Designing an antibody Fv against PhnB protein from Actinomycetes

Target sequence: MAADTVSPHYRSGTPLIAVHDAPAALDFYQAAFGAQPLARLDAPDGRVMHAAILIYGSPVVVADEMPEVGLHSPHHYGGTAFSIILACEDADAAHARAVAAGALSLAPVQEDFSGSRHGLVQCPFGHRWLTTSRTEALSFDQINDRFQAWLAAGEPIELSQDGG

Starting Fv, with each chain numbered sequentially: VH: EVQLQQSGTVLARPGASVKMSCKASGYNIKKHAIHWVKQRPGQGLEWIGTILFDGDFESYNQKFKGKAKLTAVTSASTAYMEVSSLTNEDSAVYYCTRDSDDGAYGFAYWGQGTSVTVSS VL: DVLMTQTPLSLPVSLGDQASISCRSSQSLLRADGITLLEWYLQKPGQSPKLLIYKVSNRLSGVPDRFSGSGSGTDFTLKISRVEAEDLGVYYCFQRSKGRTFGGGTKLEIK

Co-folded model of the target and the binder:
């Protein structure tokens, strides 16, 4: 793959997320995640058509809703089918910052069998962001062994479903 | 147990500044922001601003920008608020408060308040 | 900024009465995620405020079931089915859907 065929604003799997108020969302992501602007395209009607931002070293594209091409926000659907994982140096600090900026904590930061700490927030615009940081350098085989032991322990806690 | 211990009563003159403290204990202080709330005598409550102990986030009610300055010293487990250019309107009880353990609720834990009286 | 208006400003009651306190916002508190972050606090004389209700209608653990919250959009209500002496004080609504704003307070007091 030649480097000049990939836009410097993207990675191979760059999410494009729609929100009902992109200017407000961009301000929120700057406060919550330290998002840095990369590029922005505004339409004459005032909509943000494309705003590339960098969050913890990875690009995310934010846009206003564009119903004419089927691009809708969580506001339209009453939720989302996905979460964005934010791998960061300190999941606890990232989670606390997001909540301080106005996100709702859906799951507090906890450590699990993978040797990582994870927390889940929902931003005011309805997107879900999972902060994660490693606390142990485990191989996949070690993680799998812990996972199988956890399942076999007889007290599996149902994976939390966030219907709220 | 979570505790927020605030500094004592302050009597100040107009035009001065006051710096008050909120010492946090009983939890991992890096996991939760500290919020500040003003209550004038016989009046309601106003949110002033929010700060994280790492010092990488602070946010203010627009009304209090330039009037209040929030800081935090993680090694001392203490958040501070400085109120400057004092007038009679700044006479109030000032609370620090923290959200719930899981972040689902607003202000779950409160300090006892710091009373500031500005008199000529 | 979202303004929060509480009524009445003062609510005199006899012990055992039902009490109802209204809170109205200048804008809808419904967030794009479908959640409404409206809370109720009680401040007893000489004490710090204490959280009672979150997300409109959820009682905090340890809050008696005589307290109930309801409402949506711009209109919210706190009801106390049988007022007890420990319920006296000033009640504040608080929204954190769009910034952070307290209502002006409602003083619940004995007739």
């Amino acid at each position: 793959m030649a480097a000049d065929t990939v836009s410097p604003h993207y990675r191979s799997g760059t999410p494009l997320i729609a929100v009902h108020d992109a200017p407000a969302a961009l301000d929120f992501y700057q406060a919550a995640f330290g998002a840095q602007p990369l590029a922005r395209l505004d339409a004459p009607d005032g909509r943000v058509m494309h705003a590339a931002i960098l969050i913890y070293g990875s690009p995310v594209v934010v846009a206003d809703e564009m119903p004419e091409v089927g691009l809708h926000s969580p506001h339209h659907y009453g939720g989302t089918a996905f979460s964005i994982i934010l791998a960061c140096e300190d999941a606890d600090a990232a989670h606390a910052r997001a909540v301080a900026a106005g996100a709702l904590s859906l799951a507090p930061v906890q450590e699990d069998f993978s040797g990582s700490r994870h927390g889940l927030v929902q931003c005011p615009f309805g997107h879900r962001w999972l902060t994660t940081s490693r606390t142990e350098a485990l191989s996949f085989d070690q993680i799998n062994d812990r996972f199988q032991a956890w399942l076999a322990a007889g007290e599996p806690i149902e994976l939390s479903q966030d219907g709220g | 147990e979570v505790q927020l211990q605030q500094s004592g009563t302050v009597l100040a003159r107009p035009g001065a500044s006051v710096k008050m403290s909120c010492k946090a204990s009983g939890y991992n202080i890096k996991k939760h922001a500290i919020h500040w709330v003003k209550q004038r005598p016989g009046q309601g409550l106003e949110w002033i601003g929010t700060i994280l102990f790492d010092g990488d986030f602070e946010s203010y009610n627009q009304k209090f920008k330039g009037k209040a300055k929030l800081t935090a010293v993680t090694s001392a487990s203490t958040a501070y608020m400085e109120v400057s250019s004092l007038t009679n309107e700044d006479s109030a009880v000032y609370y620090c408060t923290r959200d719930s353990d899981d972040g689902a609720y607003g202000f779950a834990y409160w300090g006892q308040g710091t009373s500031v009286t500005v008199s000529s | 900024d979202v303004l929060m208006t509480q009524t009445p400003l003062s609510l005199p009651v006899s012990l055992g009465d039902q009490a109802s306190i209204s809170c109205r916002s200048s804008q809808s508190l419904l967030r794009a995620d479908g959640i409404t972050l409206l809370e109720w606090y009680l401040q007893k004389p000489g004490q710090s405020p204490k959280l009672l209700i979150y997300k409109v209608s959820n009682r905090l653990s340890g809050v008696p079931d005589r307290f109930s919250g309801s409402g949506s959009g711009t209109d919210f209500t706190l009801k106390i089915s049988r007022v007890e002496a420990e319920d006296l004080g000033v009640y504040y609504c608080f929204q954190r859907s769009k910034g952070r704003t307290f209502g002006g307070g409602t003083k619940l007091e004995i007739k």

Every structure and binding outcome here is a prediction, with no laboratory measurement behind it.

Problem: Light A32 rests on target F125, light D33 hydrogen-bonds to target Q122, and light R100 to the backbone of target A100. How would light A32M, D33Y and R100Y together change the interaction?

Solution: They are predicted to weaken it greatly, leaving no reliable pose. Added bulk or lost hydrogen bonds could be responsible, but no substitution can be singled out.

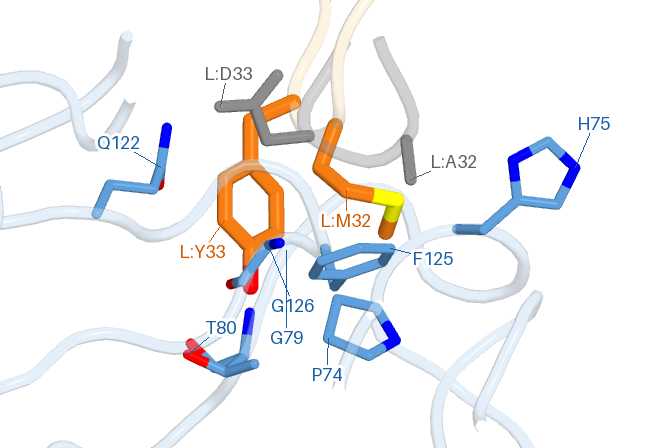
Light A32M and D33Y overlaid on the earlier pose near target Q122 and F125, with old side chains gray, new ones orange and target residues blue. Throughout, dashed lines are the polar contacts of just the one model drawn; a bond that most other predictions lack is treated as absent in the text.

Problem: Light L30, in CDR-L1, makes no lasting target contact. Would light L30V be a gain or a loss?

Solution: Neither, by prediction. Valine also stays clear of the target, and the starting design stands.

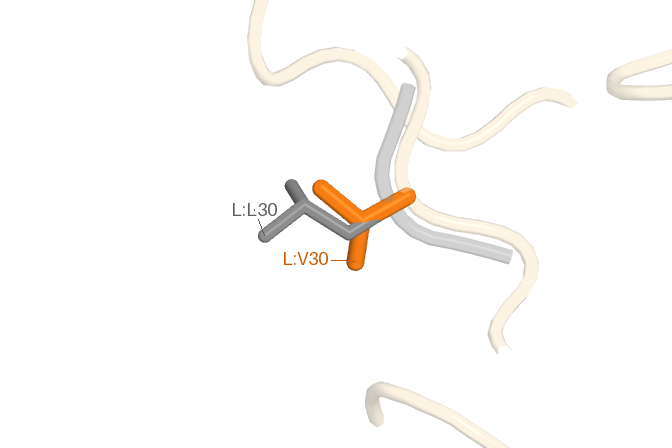
Light L30V, with no target residue near enough to draw.

Problem: Heavy F57 packs against target A31, R97, A100 and A101, heavy A104 grazes target L104, and light A32 meets target F125. Evaluate the combined effect of heavy F57D, heavy A104I and light A32G on affinity.

Solution: Predicted affinity falls sharply, and the pose becomes uncertain. Putting a charge on an alanine-rich helical surface is a plausible cause, though the other substitutions may contribute.

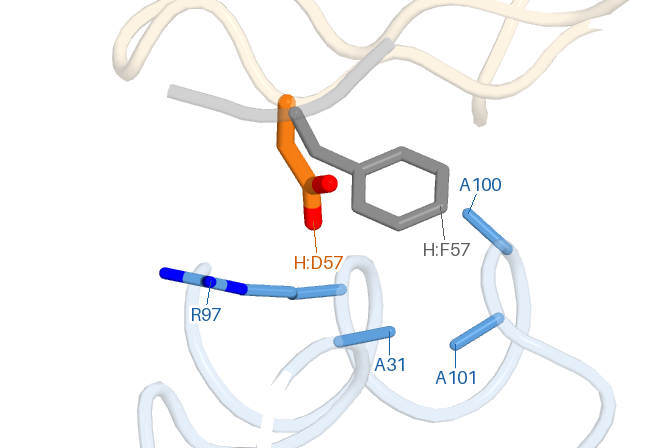
Heavy F57D overlaid on the earlier pose beside target A31, R97, A100 and A101.

Problem: Heavy D56, in CDR-H2, only brushes target R97. How would heavy D56N change the interaction?

Solution: It likely wouldn't change the modelled binding, and is not kept. Asparagine brushes R97 too, suggesting the charge contributes little.

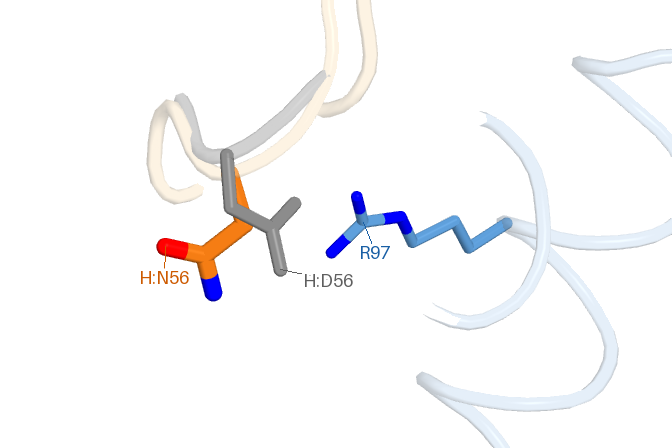
Heavy D56N near target R97.

Problem: Light I35 lies against L104, on a target strand. Would light I35V be a gain or a loss?

Solution: A predicted gain, making this the best design so far. Valine keeps the hydrophobic contact with one carbon fewer. It may fit more comfortably, but the contacts alone do not explain the improvement.

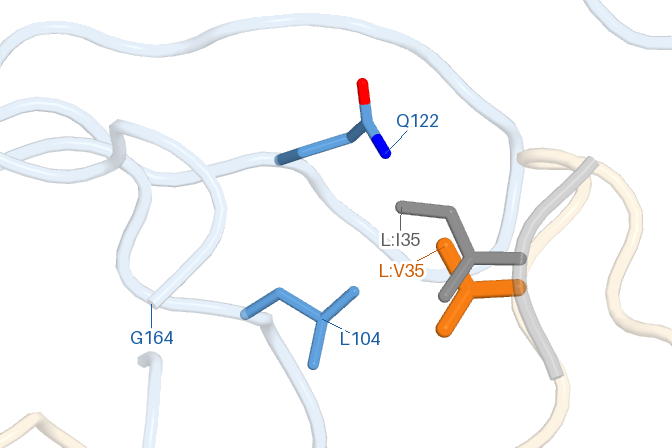
Light I35V beside target L104 and Q122.

Problem: Heavy D102, in CDR-H3, has no stable target contact. Evaluate the effect of heavy D102N on affinity.

Solution: No discernible effect is predicted, so aspartate stays. Asparagine just reaches target S105, apparently too lightly to matter.

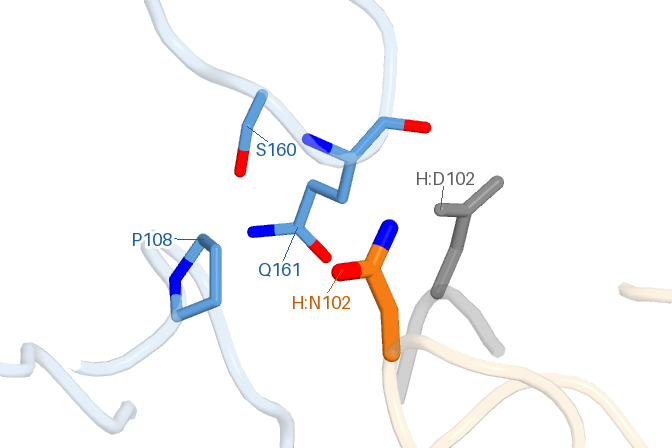
Heavy D102N with target P108, S160 and Q161.

Problem: In the best design so far, light D33 hydrogen-bonds to target Q122, packs against Q122 and P124, and shares a backbone hydrogen bond with P124. How would light D33V change the interaction?

Solution: It is predicted to strengthen it, and is carried forward. Valine gives up those hydrogen bonds but nestles against target P74, G78, Q122 and G126, while heavy K31 gains a salt bridge to target D92. This glycine-rich patch probably suits a small nonpolar group better than a carboxylate, which is costly to strip of water.

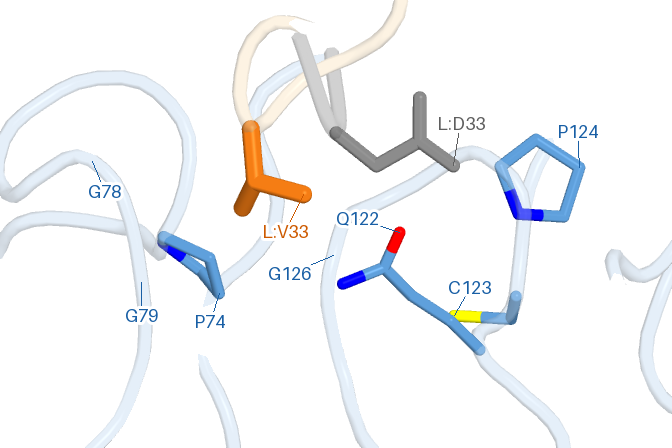
Light D33V among target P74, G78, Q122, P124 and G126.

Problem: Light A32 now touches target H75 and F125 and shares a backbone hydrogen bond with P124. Light V33 fills the patch just described, and light K98, in CDR-L3, has no steady partner. Would light A32G, V33A and K98Y together be a gain or a loss?

Solution: A computed gain, and all three are kept. Light Y98 hydrogen-bonds to target H20 and packs against P124, light G32 retains the backbone bond, and light A33 only skims its patch. Light L30 reaches target H75, while heavy K31 loses its salt bridge. Tyrosine's new contacts may help, but this trial cannot divide the credit.

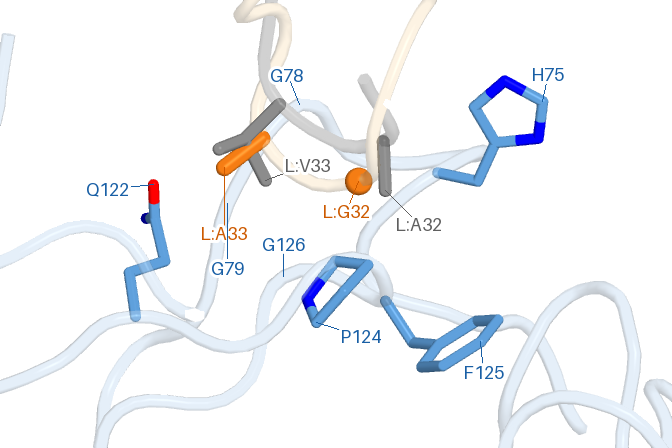
Light A32G and V33A near target H75, Q122, P124 and F125.

Problem: Light Y98 engages the target loop residues H20 and P124. Evaluate the effect of light Y98I on affinity.

Solution: Predicted affinity decreases, so tyrosine stays. Isoleucine holds neither contact, probably because it is shorter and lacks a hydroxyl. Light K55 newly meets target L104 without making up the difference.

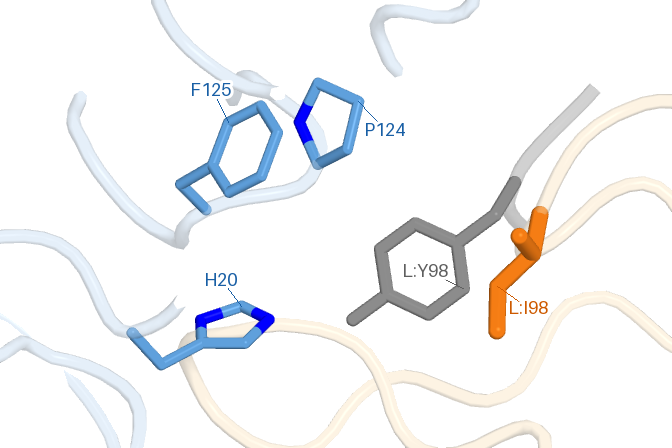
Light Y98I with target H20, P124 and F125.

Problem: Light R31 hydrogen-bonds to the backbone of target G102 and lies against P124. How would light R31M change the interaction?

Solution: It would weaken the modelled binding, and is dropped. Methionine keeps the P124 packing but cannot donate the hydrogen bond, a likely reason for the decline. Light V35 also loses target L104, although light G32 and A33 gain contacts with target H75 and Q122, respectively.

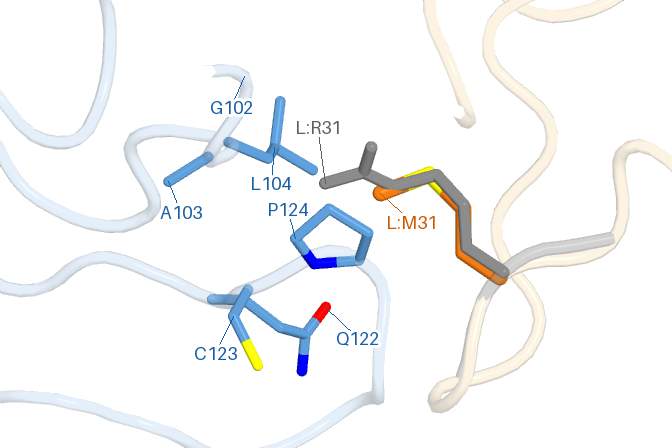
Light R31M beside target G102, L104 and P124.

Problem: Heavy Y105 has no steady target contact, while light R31 and R100 hydrogen-bond to the backbone at target G102 and A100, respectively. Would heavy Y105E, light R31N and light R100F together be a gain or a loss?

Solution: A large predicted loss. Heavy E105 finds no partner, light N31 grazes target H75 and P124, and light F100 scarcely meets target A100. Light Y98 also slips off P124. Losing both arginine hydrogen bonds is a likely cause, though the individual effects are unresolved.

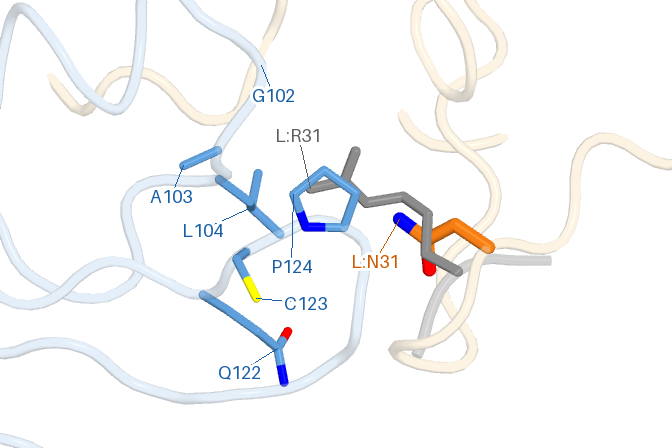
Light R31N near target G102, Q122 and P124.

Problem: Heavy K31 sits near the like-charged target R117, heavy F57 covers the helical patch around target A100, and light G32 bonds backbone to backbone with target P124. Evaluate the combined effect of heavy K31Y, heavy F57V and light G32W on affinity.

Solution: Predicted affinity drops steeply, with no dependable pose. Valine may cover too little of the helices and tryptophan may crowd the loop, masking any benefit from easing charge repulsion.

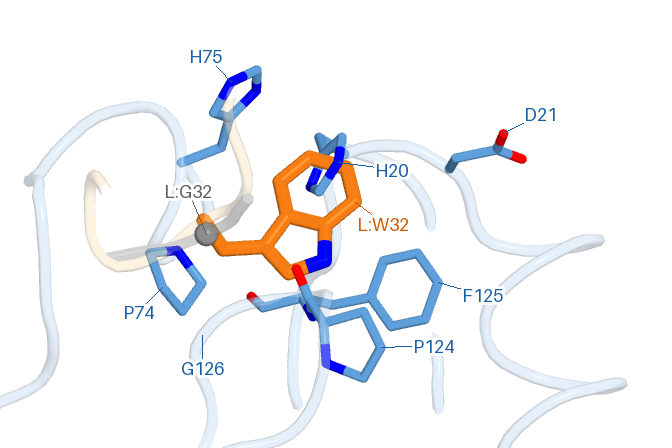
Light G32W overlaid on the earlier pose near target H75, P124 and F125.

Problem: Light Y98 still links target H20 and P124. How would light Y98L change the interaction?

Solution: It is expected to weaken it, and is not kept. Leucine loses both contacts, although heavy K31 regains target D92 and light K55 meets target L104. As with isoleucine, hydrophobicity alone seems unable to replace the ring and hydroxyl.

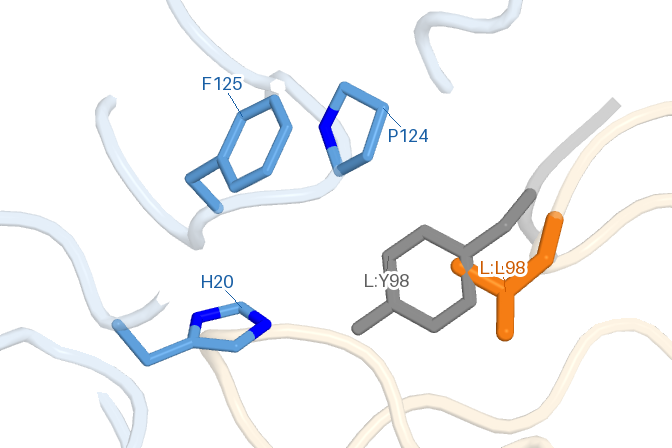
Light Y98L with target H20, P124 and F125.

Problem: Light L30 now leans on target H75. Would light L30M be a gain or a loss?

Solution: Neither, in the prediction, so leucine remains. Methionine packs there too, and a new backbone hydrogen bond between light G32 and target H75 brings no evident benefit.

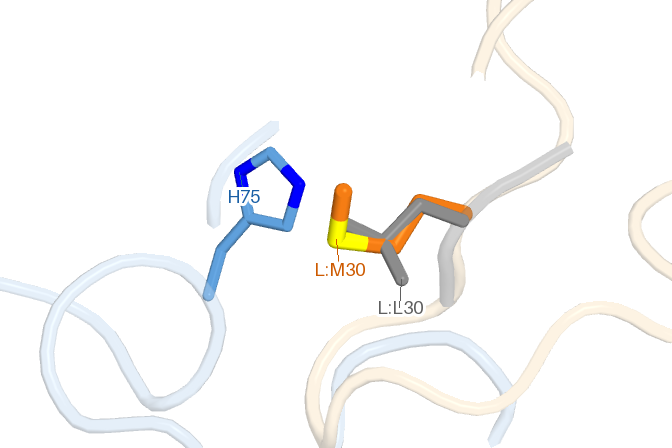
Light L30M against target H75.

Problem: Light G32 holds target P124 through its backbone. Evaluate the effect of light G32W alone on affinity.

Solution: Predicted affinity decreases greatly. Tryptophan packs against target C123 and P124 and hydrogen-bonds to the P124 backbone, and heavy D102 gains a bond to target S105. However, light L30 loses target H75 and light Y98 loses both partners. The large ring probably displaces its neighbors.

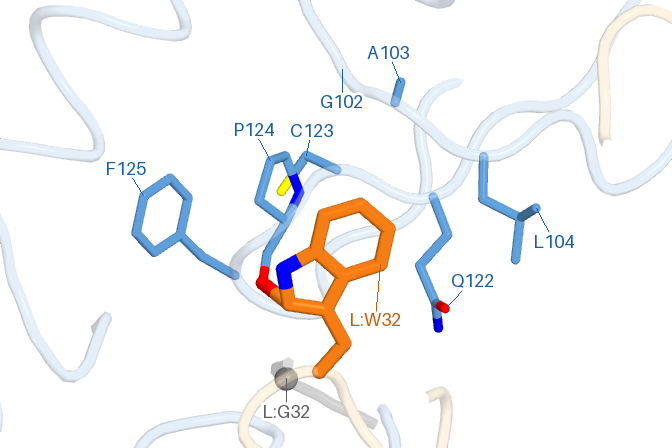
Light G32W beside target C123, P124 and F125.

The best design overall carries light A32G, D33A, I35V and K98Y, and is predicted to bind far better than the start, with a confidently modelled interface.

Final Fv: VH: EVQLQQSGTVLARPGASVKMSCKASGYNIKKHAIHWVKQRPGQGLEWIGTILFDGDFESYNQKFKGKAKLTAVTSASTAYMEVSSLTNEDSAVYYCTRDSDDGAYGFAYWGQGTSVTVSS VL: DVLMTQTPLSLPVSLGDQASISCRSSQSLLRGAGVTLLEWYLQKPGQSPKLLIYKVSNRLSGVPDRFSGSGSGTDFTLKISRVEAEDLGVYYCFQRSYGRTFGGGTKLEIK

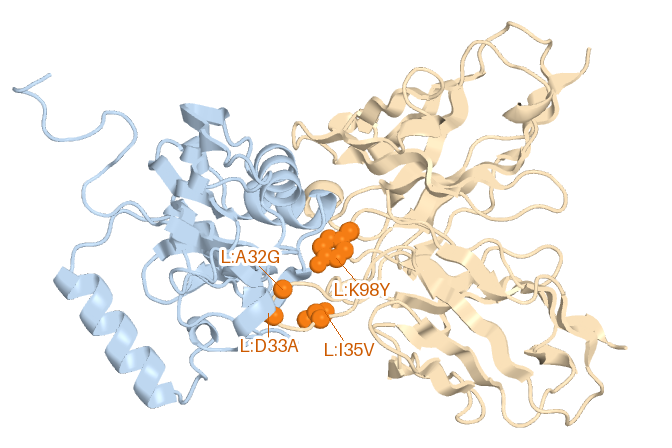
The final complex, with the target pale blue, the binder pale orange and side chains that differ from the start as orange spheres.

The predictions favor a compact CDR-L1 against the target's P124 loop: a small residue at light 32, a small nonpolar one at light 33, and valine at light 35 against target L104. They favor tyrosine at light 98 to span target H20 and P124, and arginine at light 31 to reach the target G102 backbone. Light 30 accepts leucine or methionine.

Heavy L52 and F57 cover the target's helical surface, and light R100 bonds to the target A100 backbone. These look worth keeping, although L52 is untested and the other two were changed only in combinations. The predictions disfavor bulk at light 32, aliphatic replacements at light 98, and removing the hydrogen-bond donor at light 31.